The starting design is a nanobody aimed at an antibiotic biosynthesis monooxygenase from Actinomycetota. Every structure and binding outcome here comes from a predictive model, not from measurement.

Starting nanobody: EVKLVESGGGLVQPGGSLRLSCAASGSLSSFNIVGWYRQTPGKQRDLVADIILYSLIDYGDSVKGRFTISRDNTKNTVYLQMNSLKPEDTAVYYCYGKVNPDNGYWGQGTQVTVSS

Target: MIIVLGEATAAGSTLDELIAASLAHVRRSRTEPGCLSHDVARDPENPNRLLFTERWADRADLERHFEVPASREFVATVRRCCGDQFAIATYATGDD

Folding the sequences together gives this model.
Amino acid sequence: MIIVLGEATAAGSTLDELIAASLAHVRRSRTEPGCLSHDVARDPENPNRLLFTERWADRADLERHFEVPASREFVATVRRCCGDQFAIATYATGDD
Amino acid sequence: EVKLVESGGGLVQPGGSLRLSCAASGSLSSFNIVGWYRQTPGKQRDLVADIILYSLIDYGDSVKGRFTISRDNTKNTVYLQMNSLKPEDTAVYYCYGKVNPDNGYWGQGTQVTVSS
């Protein structure tokens, strides 16, 4: 299983656009093969910051997710709304 | 501490090629985002290319199809292959890398000049 942690901080004027795009992105992503969960929340300590938590069955499913045109459009929206104020990391779960 | 050091800039004729390199002094594998920006005098830095999570590659519209970004974690190096260079590509090219939004690193820049 691959865990994805993401964060994006909008300018005050772009926050509503980021929220709308993020909701559309997570809802669409949940329909993809291998998506186990995909969620977005607002940071209660910084209301312009959104936090993403994702679980993918394997890395191949996650890589296919990045190739979806709508996923690429979402990244473009994040860049427009946030500039360089975004980050993402992946973690493979260990063998149990 | 991580430092990013660019190399490979220089003077080239239109239609020529250059390969830029960005050497990381620490482990490049810790960067979830690596890439290149460029800046002309009096303008903002523009995205040239970046790689997110080893696989999500994006290019600025004006360089798409001509430039190729790559990373080699075993050599701690990010590359930018620039083909079919135009006078409009003249700029200072900056390497960057990011671990998180608050922990980003910039190189010192390397000049690329495309002149007939």
């Amino acid at each position: 299983m691959i865990i994805v942690l993401g964060e994006a901080t909008a300018a005050g004027s772009t926050l509503d656009e980021l929220i709308a795009a993020s909701l559309a992105h997570v809802r669409r992503s949940r329909t993809e093969p291998g998506c186990l969960s995909h969620d977005v929340a607002r940071d209660p300590e910084n209301p312009n910051r959104l936090l993403f938590t994702e679980r993918w069955a394997d890395r191949a499913d996650l890589e296919r997710h990045f190739e979806v045109p709508a996923s690429r459009e979402f990244v473009a929206t994040v860049r427009r709304c946030c500039g360089d104020q975004f980050a993402i990391a992946t973690y493979a779960t260990g063998d149990d | 501490e991580v430092k990013l050091v660019e190399s490979g800039g220089g003077l080239v004729q239109p239609g020529g090629s250059l390969r830029l390199s960005c050497a990381a002094s620490g482990s490049l594998s810790s960067f979830n985002i690596v890439g290149w920006y460029r800046q002309t005098p009096g303008k903002q830095r523009d995205l040239v290319a970046d790689i997110i999570l080893y696989s999500l590659i994006d290019y600025g519209d004006s360089v798409k199809g001509r430039f190729t970004i790559s990373r080699d974690n075993t050599k701690n190096t990010v590359y930018l292959q620039m083909n079919s260079l135009k006078p409009e590509d003249t700029a200072v090219y900056y390497c960057y890398g990011k671990v998180n939004p608050d922990n980003g690193y910039w190189g010192q820049g390397t000049q690329v000049t495309v002149s007939s």

Residues are numbered sequentially along each chain, without an antibody scheme. In CDR1, Asn32 hydrogen-bonds to the backbone of target Ile88, and Ile33 rests on target Phe86. CDR2 lays Leu53 and Leu56 around target Phe66, while its Asp50 and Asp58 form salt bridges with target Arg79. In CDR3, Lys98 hydrogen-bonds to the backbone of target Asp84.

Each trial mutates the nanobody, starting from the best design so far, called the reference.

## Trial 1

Q: Tyr54 and Val99 have no steady contacts, and Pro101 touches target Glu7 and Ala87. What does p.Tyr54Phe/p.Val99Ile/p.Pro101Val do?

A: It is predicted to strengthen binding and becomes the reference. Phe54 settles against target Arg59, Leu62, Glu63 and Phe66, Val101 keeps proline's partners, and Ile99 stays free. Losing the hydroxyl may ease the ring's burial, though that mutation is not isolated.

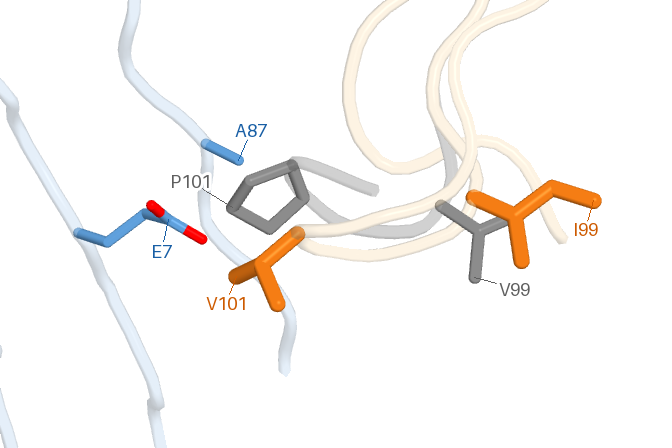
Mutations p.Pro101Val/p.Val99Ile by target Glu7 and Ala87, with old side chains gray, new ones orange and target residues blue. The close-ups each come from a single predicted structure, whose polar contacts are dashed; some don't hold up in repeat predictions, and the text doesn't count them.

## Trial 2

Q: Phe54 lies against the target's Arg59 helix, Asn100 grazes target Ala87, and Asp102 sits near the like-charged target Glu7. How does p.Phe54Trp/p.Asn100Thr/p.Asp102Asn fare?

A: Predicted binding is about unchanged, so the reference stays. Trp54 keeps the same partners, suggesting room for a larger ring. Thr100 still grazes, and removing the charge at 102 brings no evident gain.

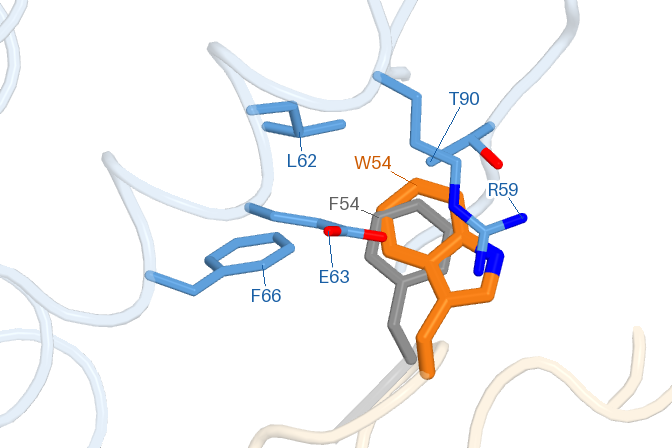
Mutation p.Phe54Trp with target Arg59, Leu62, Glu63 and Phe66.

## Trial 3

Q: Leu56 contacts target Arg72 and Val75, Asp58 pairs with target Arg79, and Val101 meets target Glu7 and Ala87. What follows from p.Leu56Gly/p.Asp58Thr/p.Val101Pro?

A: The variant is far less likely to bind, by the model, and has no reliable placement. Losing a hydrophobic side chain and a salt bridge together is a plausible cause.

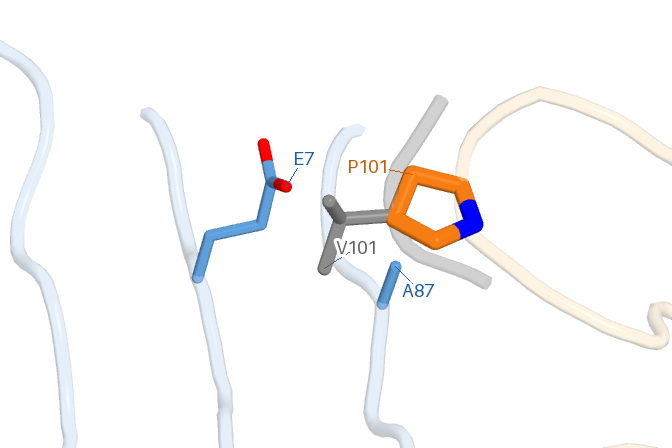
Mutation p.Val101Pro beside target Glu7 and Ala87.

## Trial 4

Q: Asn32 touches target Ile88 and Ala89, Lys98 bonds to the backbone of target Asp84 and Phe86, and Val101 adjoins target Ala87. What about p.Asn32Asp/p.Lys98Ile/p.Val101Ser?

A: Predicted binding weakens sharply, and the model cannot dock it with confidence. Isoleucine's side chain cannot donate hydrogen bonds, and aspartate brings charge near nonpolar residues; either could matter.

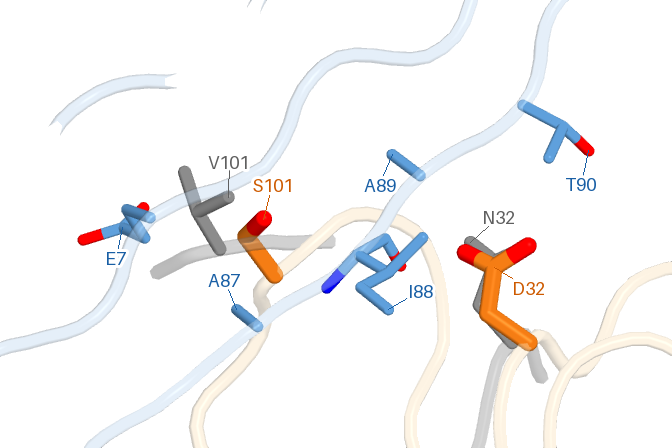
Mutations p.Asn32Asp/p.Val101Ser near target Glu7, Ala87 and Ile88.

## Trial 5

Q: Leu53 spans target Phe66, Ile88 and Thr90, while Asn100 and Val101 border target Ala87. What is the effect of p.Leu53Gly/p.Asn100Ser/p.Val101Leu?

A: It is predicted to weaken binding. Gly53 only brushes target Ile88. Leu101 now reaches that residue and Ile57 gains a backbone hydrogen bond to target Arg72, but these apparently cannot make up for Leu53.

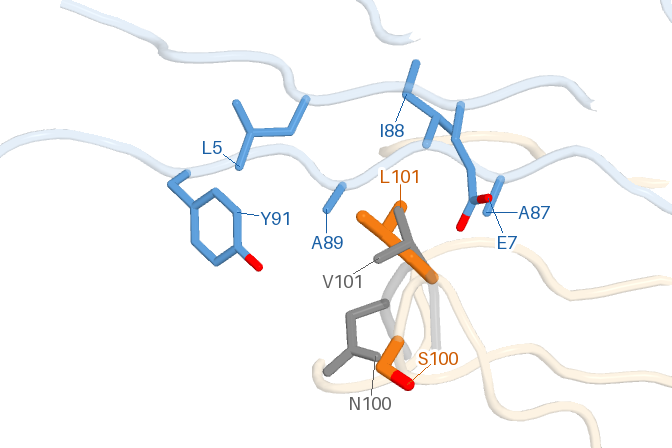
Mutations p.Val101Leu/p.Asn100Ser near target Glu7, Ala87 and Ile88.

## Trial 6

Q: Leu53 and Val101 sit as before, and Ile99 is free. How does p.Leu53Gly/p.Ile99Val/p.Val101Leu compare?

A: This too is less likely to bind than the reference, by the model. Leu101 spreads across more of the target's strands, but Gly53 holds nothing. The missing Leu53 side chain is again the likely cause, although both trials also share Leu101.

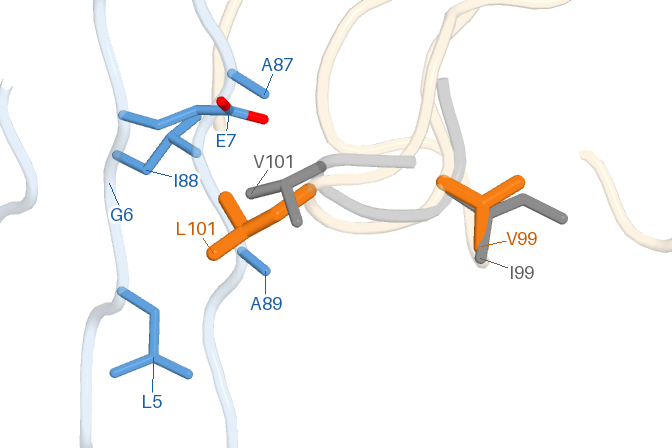
Mutations p.Val101Leu/p.Ile99Val near target Leu5, Glu7 and Ala87.

## Trial 7

Q: Ile33 touches target Phe86 and Ile88, and Leu56 touches target Arg72 and Val75. What does p.Ile33Leu/p.Leu56Ile change?

A: Predicted binding holds level, and the reference stands. Leu33 keeps target Phe86, while Ile56 trades target Arg72 for Phe66. Similar size and hydrophobicity probably make these swaps tolerable.

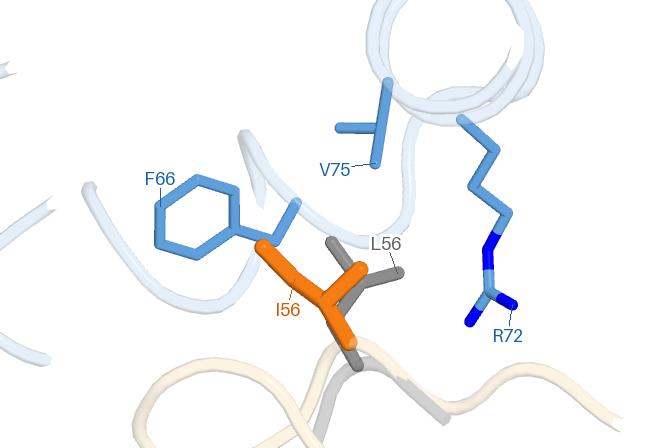
Mutation p.Leu56Ile with target Phe66, Arg72 and Val75.

## Trial 8

Q: Leu56 rests on target Arg72 and Val75, Asn100 skims target Ala87, and Asn103 is free. What comes of p.Leu56Phe/p.Asn100Thr/p.Asn103Leu?

A: The variant is more likely to bind, by the model, and becomes the reference. Phe56 reaches target Phe66, Arg72 and Val75 together, which neither leucine nor isoleucine did in trial 7's comparison. Thr100 and Leu103 add no contacts, so the broader ring is the likeliest contributor.

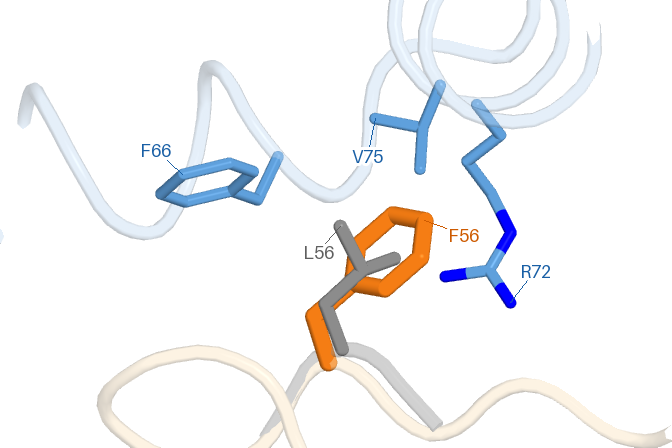
Mutation p.Leu56Phe with target Phe66, Arg72 and Val75.

## Trial 9

Q: Ile33 contacts target Phe86, Ile52 lightly touches target Val75, Phe86 and Ile88, and Ile57's backbone bonds to target Arg72. What happens with p.Ile33Val/p.Ile52Asn/p.Ile57Phe?

A: Binding is predicted to weaken greatly, and no dependable pose emerges. Polar Asn52 may suit its largely nonpolar surroundings poorly, but the mutations cannot be separated.

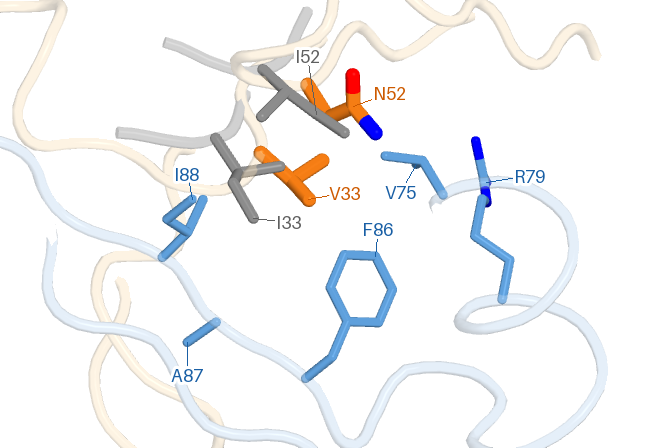
Mutations p.Ile52Asn/p.Ile33Val near target Val75, Phe86 and Ile88.

## Trial 10

Q: Asn32 and Ile52 border target Ile88, and Asp58 pairs with target Arg79. How does p.Asn32Glu/p.Ile52Asp/p.Asp58Ala fare?

A: By the model, it is much less likely to bind, and its placement is uncertain. Putting acids beside hydrophobic residues while removing a salt bridge is probably costly.

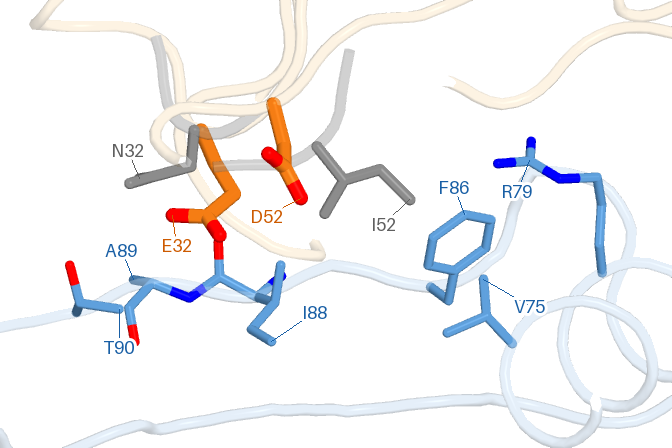
Mutations p.Asn32Glu/p.Ile52Asp near target Phe86 and Ile88, overlaid on the reference pose.

## Trial 11

Q: Phe54 contacts target Arg59, Leu62 and Glu63, Phe56 adjoins target Phe66, and Asp58 pairs with target Arg79. What does p.Phe54Asn/p.Phe56Tyr/p.Asp58Arg do?

A: Predicted binding weakens. Tyr56 adds a hydrogen bond to the backbone of target Phe66, but Asn54 loses contact and Arg58 brings positive charge against target Arg79. Those losses probably outweigh the new bond.

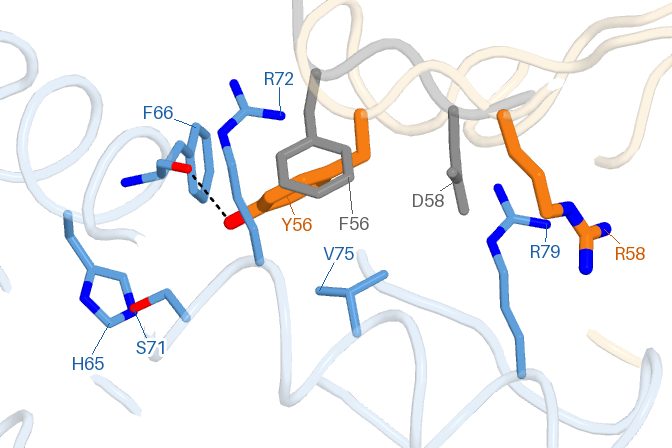
Mutations p.Phe56Tyr/p.Asp58Arg with target Phe66, Arg72 and Arg79.

## Trial 12

Q: Neither Asp102 nor Gly104 steadily touches the target. What is the result of p.Asp102Asn/p.Gly104Val?

A: The pair is predicted to strengthen binding and is carried forward as the reference. Both positions remain out of contact, though Leu53 gains target Ala89. The contacts do not really explain this; CDR3's shape or charge may matter indirectly.

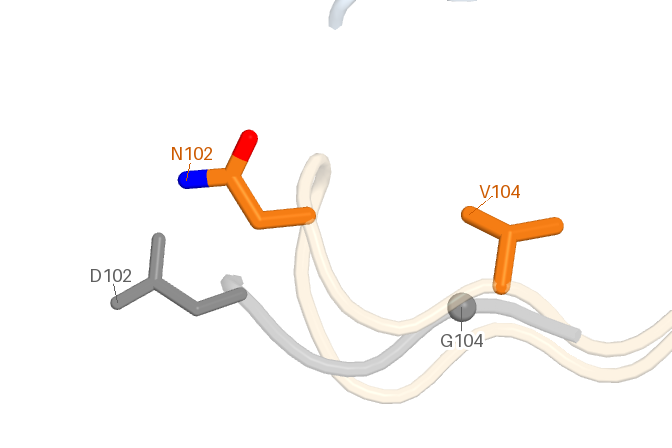
Mutations p.Asp102Asn/p.Gly104Val, with no target residue close enough to show.

## Trial 13

Q: Leu53 contacts target Phe66, Ile88, Ala89 and Thr90, and Phe56 contacts target Phe66, Arg72 and Val75. What about p.Leu53Phe/p.Phe56Tyr?

A: A large drop in binding is predicted. Phe53 loses target Ala89 and Thr90, Tyr56 exchanges target Arg72 for Ala76, and neighbouring contacts rearrange. A ring may be too bulky at 53, though Tyr56 could contribute.

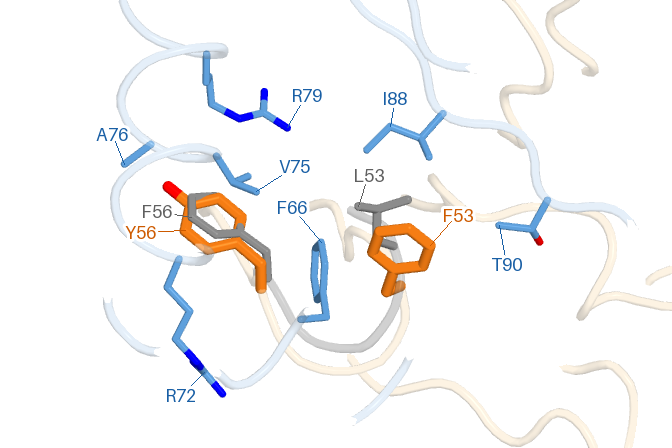
Mutations p.Phe56Tyr/p.Leu53Phe near target Phe66, Val75 and Ile88.

## Trial 14

Q: Phe56 sits as before, and Val101 now touches target Glu7, Gln85 and Phe86. How does p.Phe56Tyr/p.Val101Pro compare?

A: It is less likely to bind, by the model. Tyr56 keeps the same partners and Pro101 swaps target Gln85 for Ala87, but Ile57's backbone bond to target Arg72 disappears. Either the hydroxyl or proline's rigidity could be responsible.

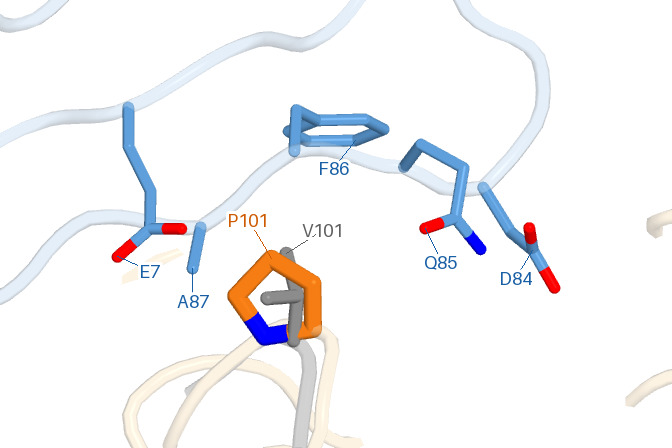
Mutation p.Val101Pro with target Glu7, Phe86 and Ala87.

## Trial 15

Q: Phe54 contacts target Arg59, Leu62, Glu63 and Thr90, and Phe56 spans target Phe66, Arg72 and Val75. What does p.Phe54Trp/p.Phe56Leu do?

A: It is predicted to weaken binding. Trp54 adds target Phe66, but Leu56 and Ile57 both lose target Arg72. Since Trp54 seemed tolerated in trial 2, the smaller side chain at 56 is the likelier cause.

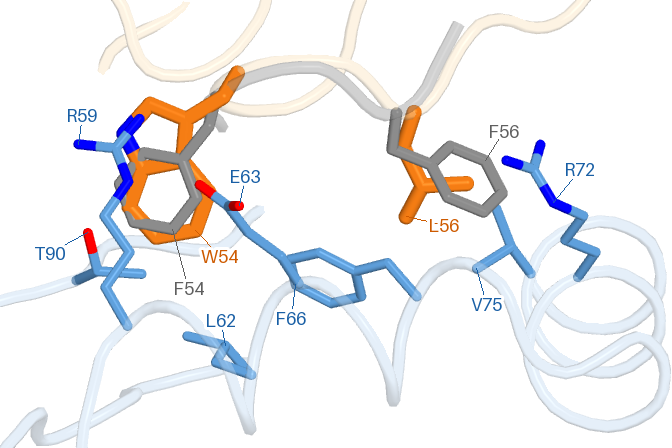
Mutations p.Phe54Trp/p.Phe56Leu with target Leu62, Phe66, Arg72 and Val75.

## Trial 16

Q: Phe56 adjoins target Phe66, Arg72 and Val75, and Lys98 bonds to the backbone of target Asp84 and Phe86. What follows from p.Phe56Gly/p.Lys98Ile?

A: The variant is far less likely to bind, by the model, which finds no convincing arrangement. It probably loses anchors in two loops at once.

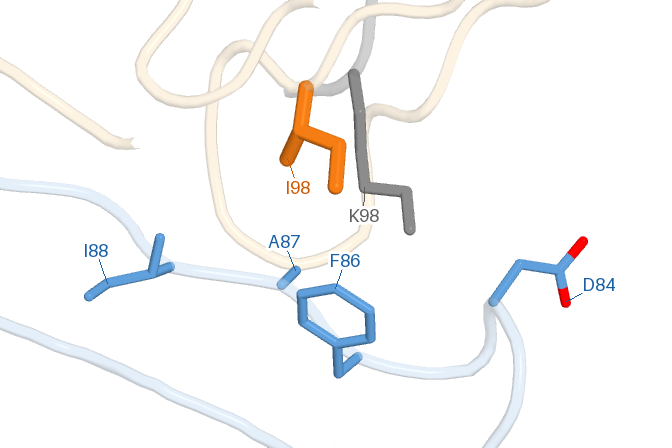
Mutation p.Lys98Ile near target Asp84, Phe86 and Ala87.

## Trial 17

Q: Asp50 pairs with target Arg79, Leu53 touches target Phe66 and Ile88, and Phe54 touches target Leu62 and Glu63. What comes of p.Asp50Ala/p.Leu53Tyr/p.Phe54Asp?

A: Predicted binding falls steeply, leaving no trustworthy pose. A lost salt bridge, crowding at 53 and an acid near target Glu63 are all possible reasons.

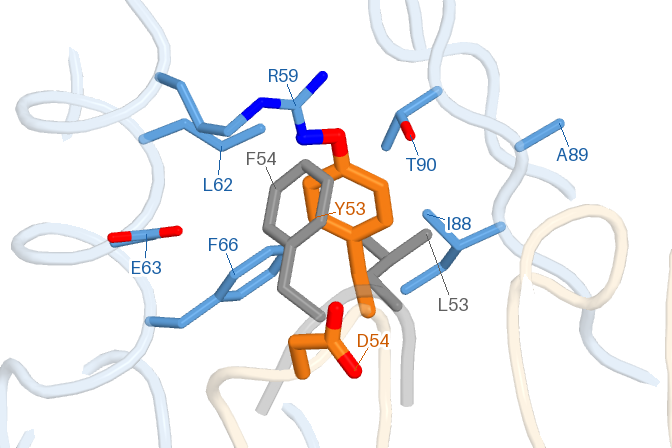
Mutations p.Leu53Tyr/p.Phe54Asp near target Leu62, Glu63, Phe66 and Ile88.

## Trial 18

Q: Asn32 bonds to the backbone of target Ile88, Ile33 touches target Phe86, and Asp58 pairs with target Arg79. How does p.Asn32Ile/p.Ile33Tyr/p.Asp58Glu fare?

A: It is predicted to weaken binding greatly. Glu58 keeps the salt bridge and Tyr33 keeps target Phe86, but Ile32 lacks the hydrogen bond. The pose shifts and Leu53 loses target Ala89 and Thr90, suggesting that CDR1 helps position CDR2.

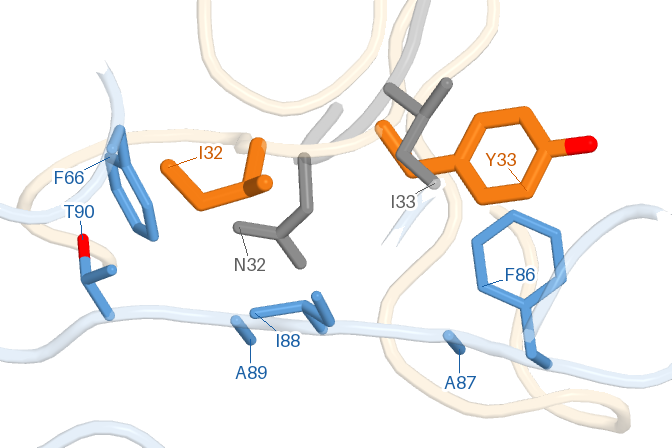
Mutations p.Asn32Ile/p.Ile33Tyr near target Phe66, Phe86 and Ile88.

## What the predictions favor

The best design comes from trial 12 and carries the mutations of trials 1, 8 and 12. It is far more likely to bind than the start, by the model, with a moderately confident interface.

Final nanobody: EVKLVESGGGLVQPGGSLRLSCAASGSLSSFNIVGWYRQTPGKQRDLVADIILFSFIDYGDSVKGRFTISRDNTKNTVYLQMNSLKPEDTAVYYCYGKITVNLVYWGQGTQVTVSS

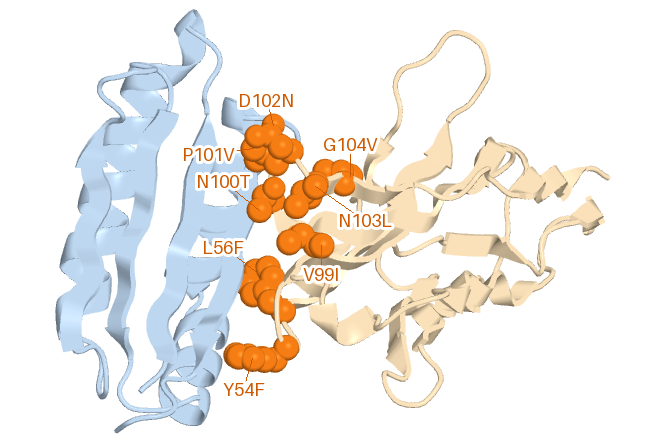
The final complex, with the target pale blue, the nanobody pale orange and side chains differing from the start as orange spheres.

Because mutations come in groups, preferences at single positions are inferences. The predictions favor a hydrophobic CDR2: leucine at 53 between target Phe66 and Ile88, phenylalanine or perhaps tryptophan at 54 against target Leu62, and phenylalanine at 56 across target Phe66, Arg72 and Val75. They also favor aspartates at 50 and 58 for target Arg79, hydrogen-bond donors Asn32 and Lys98 for the target's backbone, and aliphatic side chains at 33, 52 and 101.

On the same evidence, avoid glycine or rings at 53, small polar residues at 54, glycine or tyrosine at 56, acids at 32 or 52, and losing the charges at 50, 58 or 98.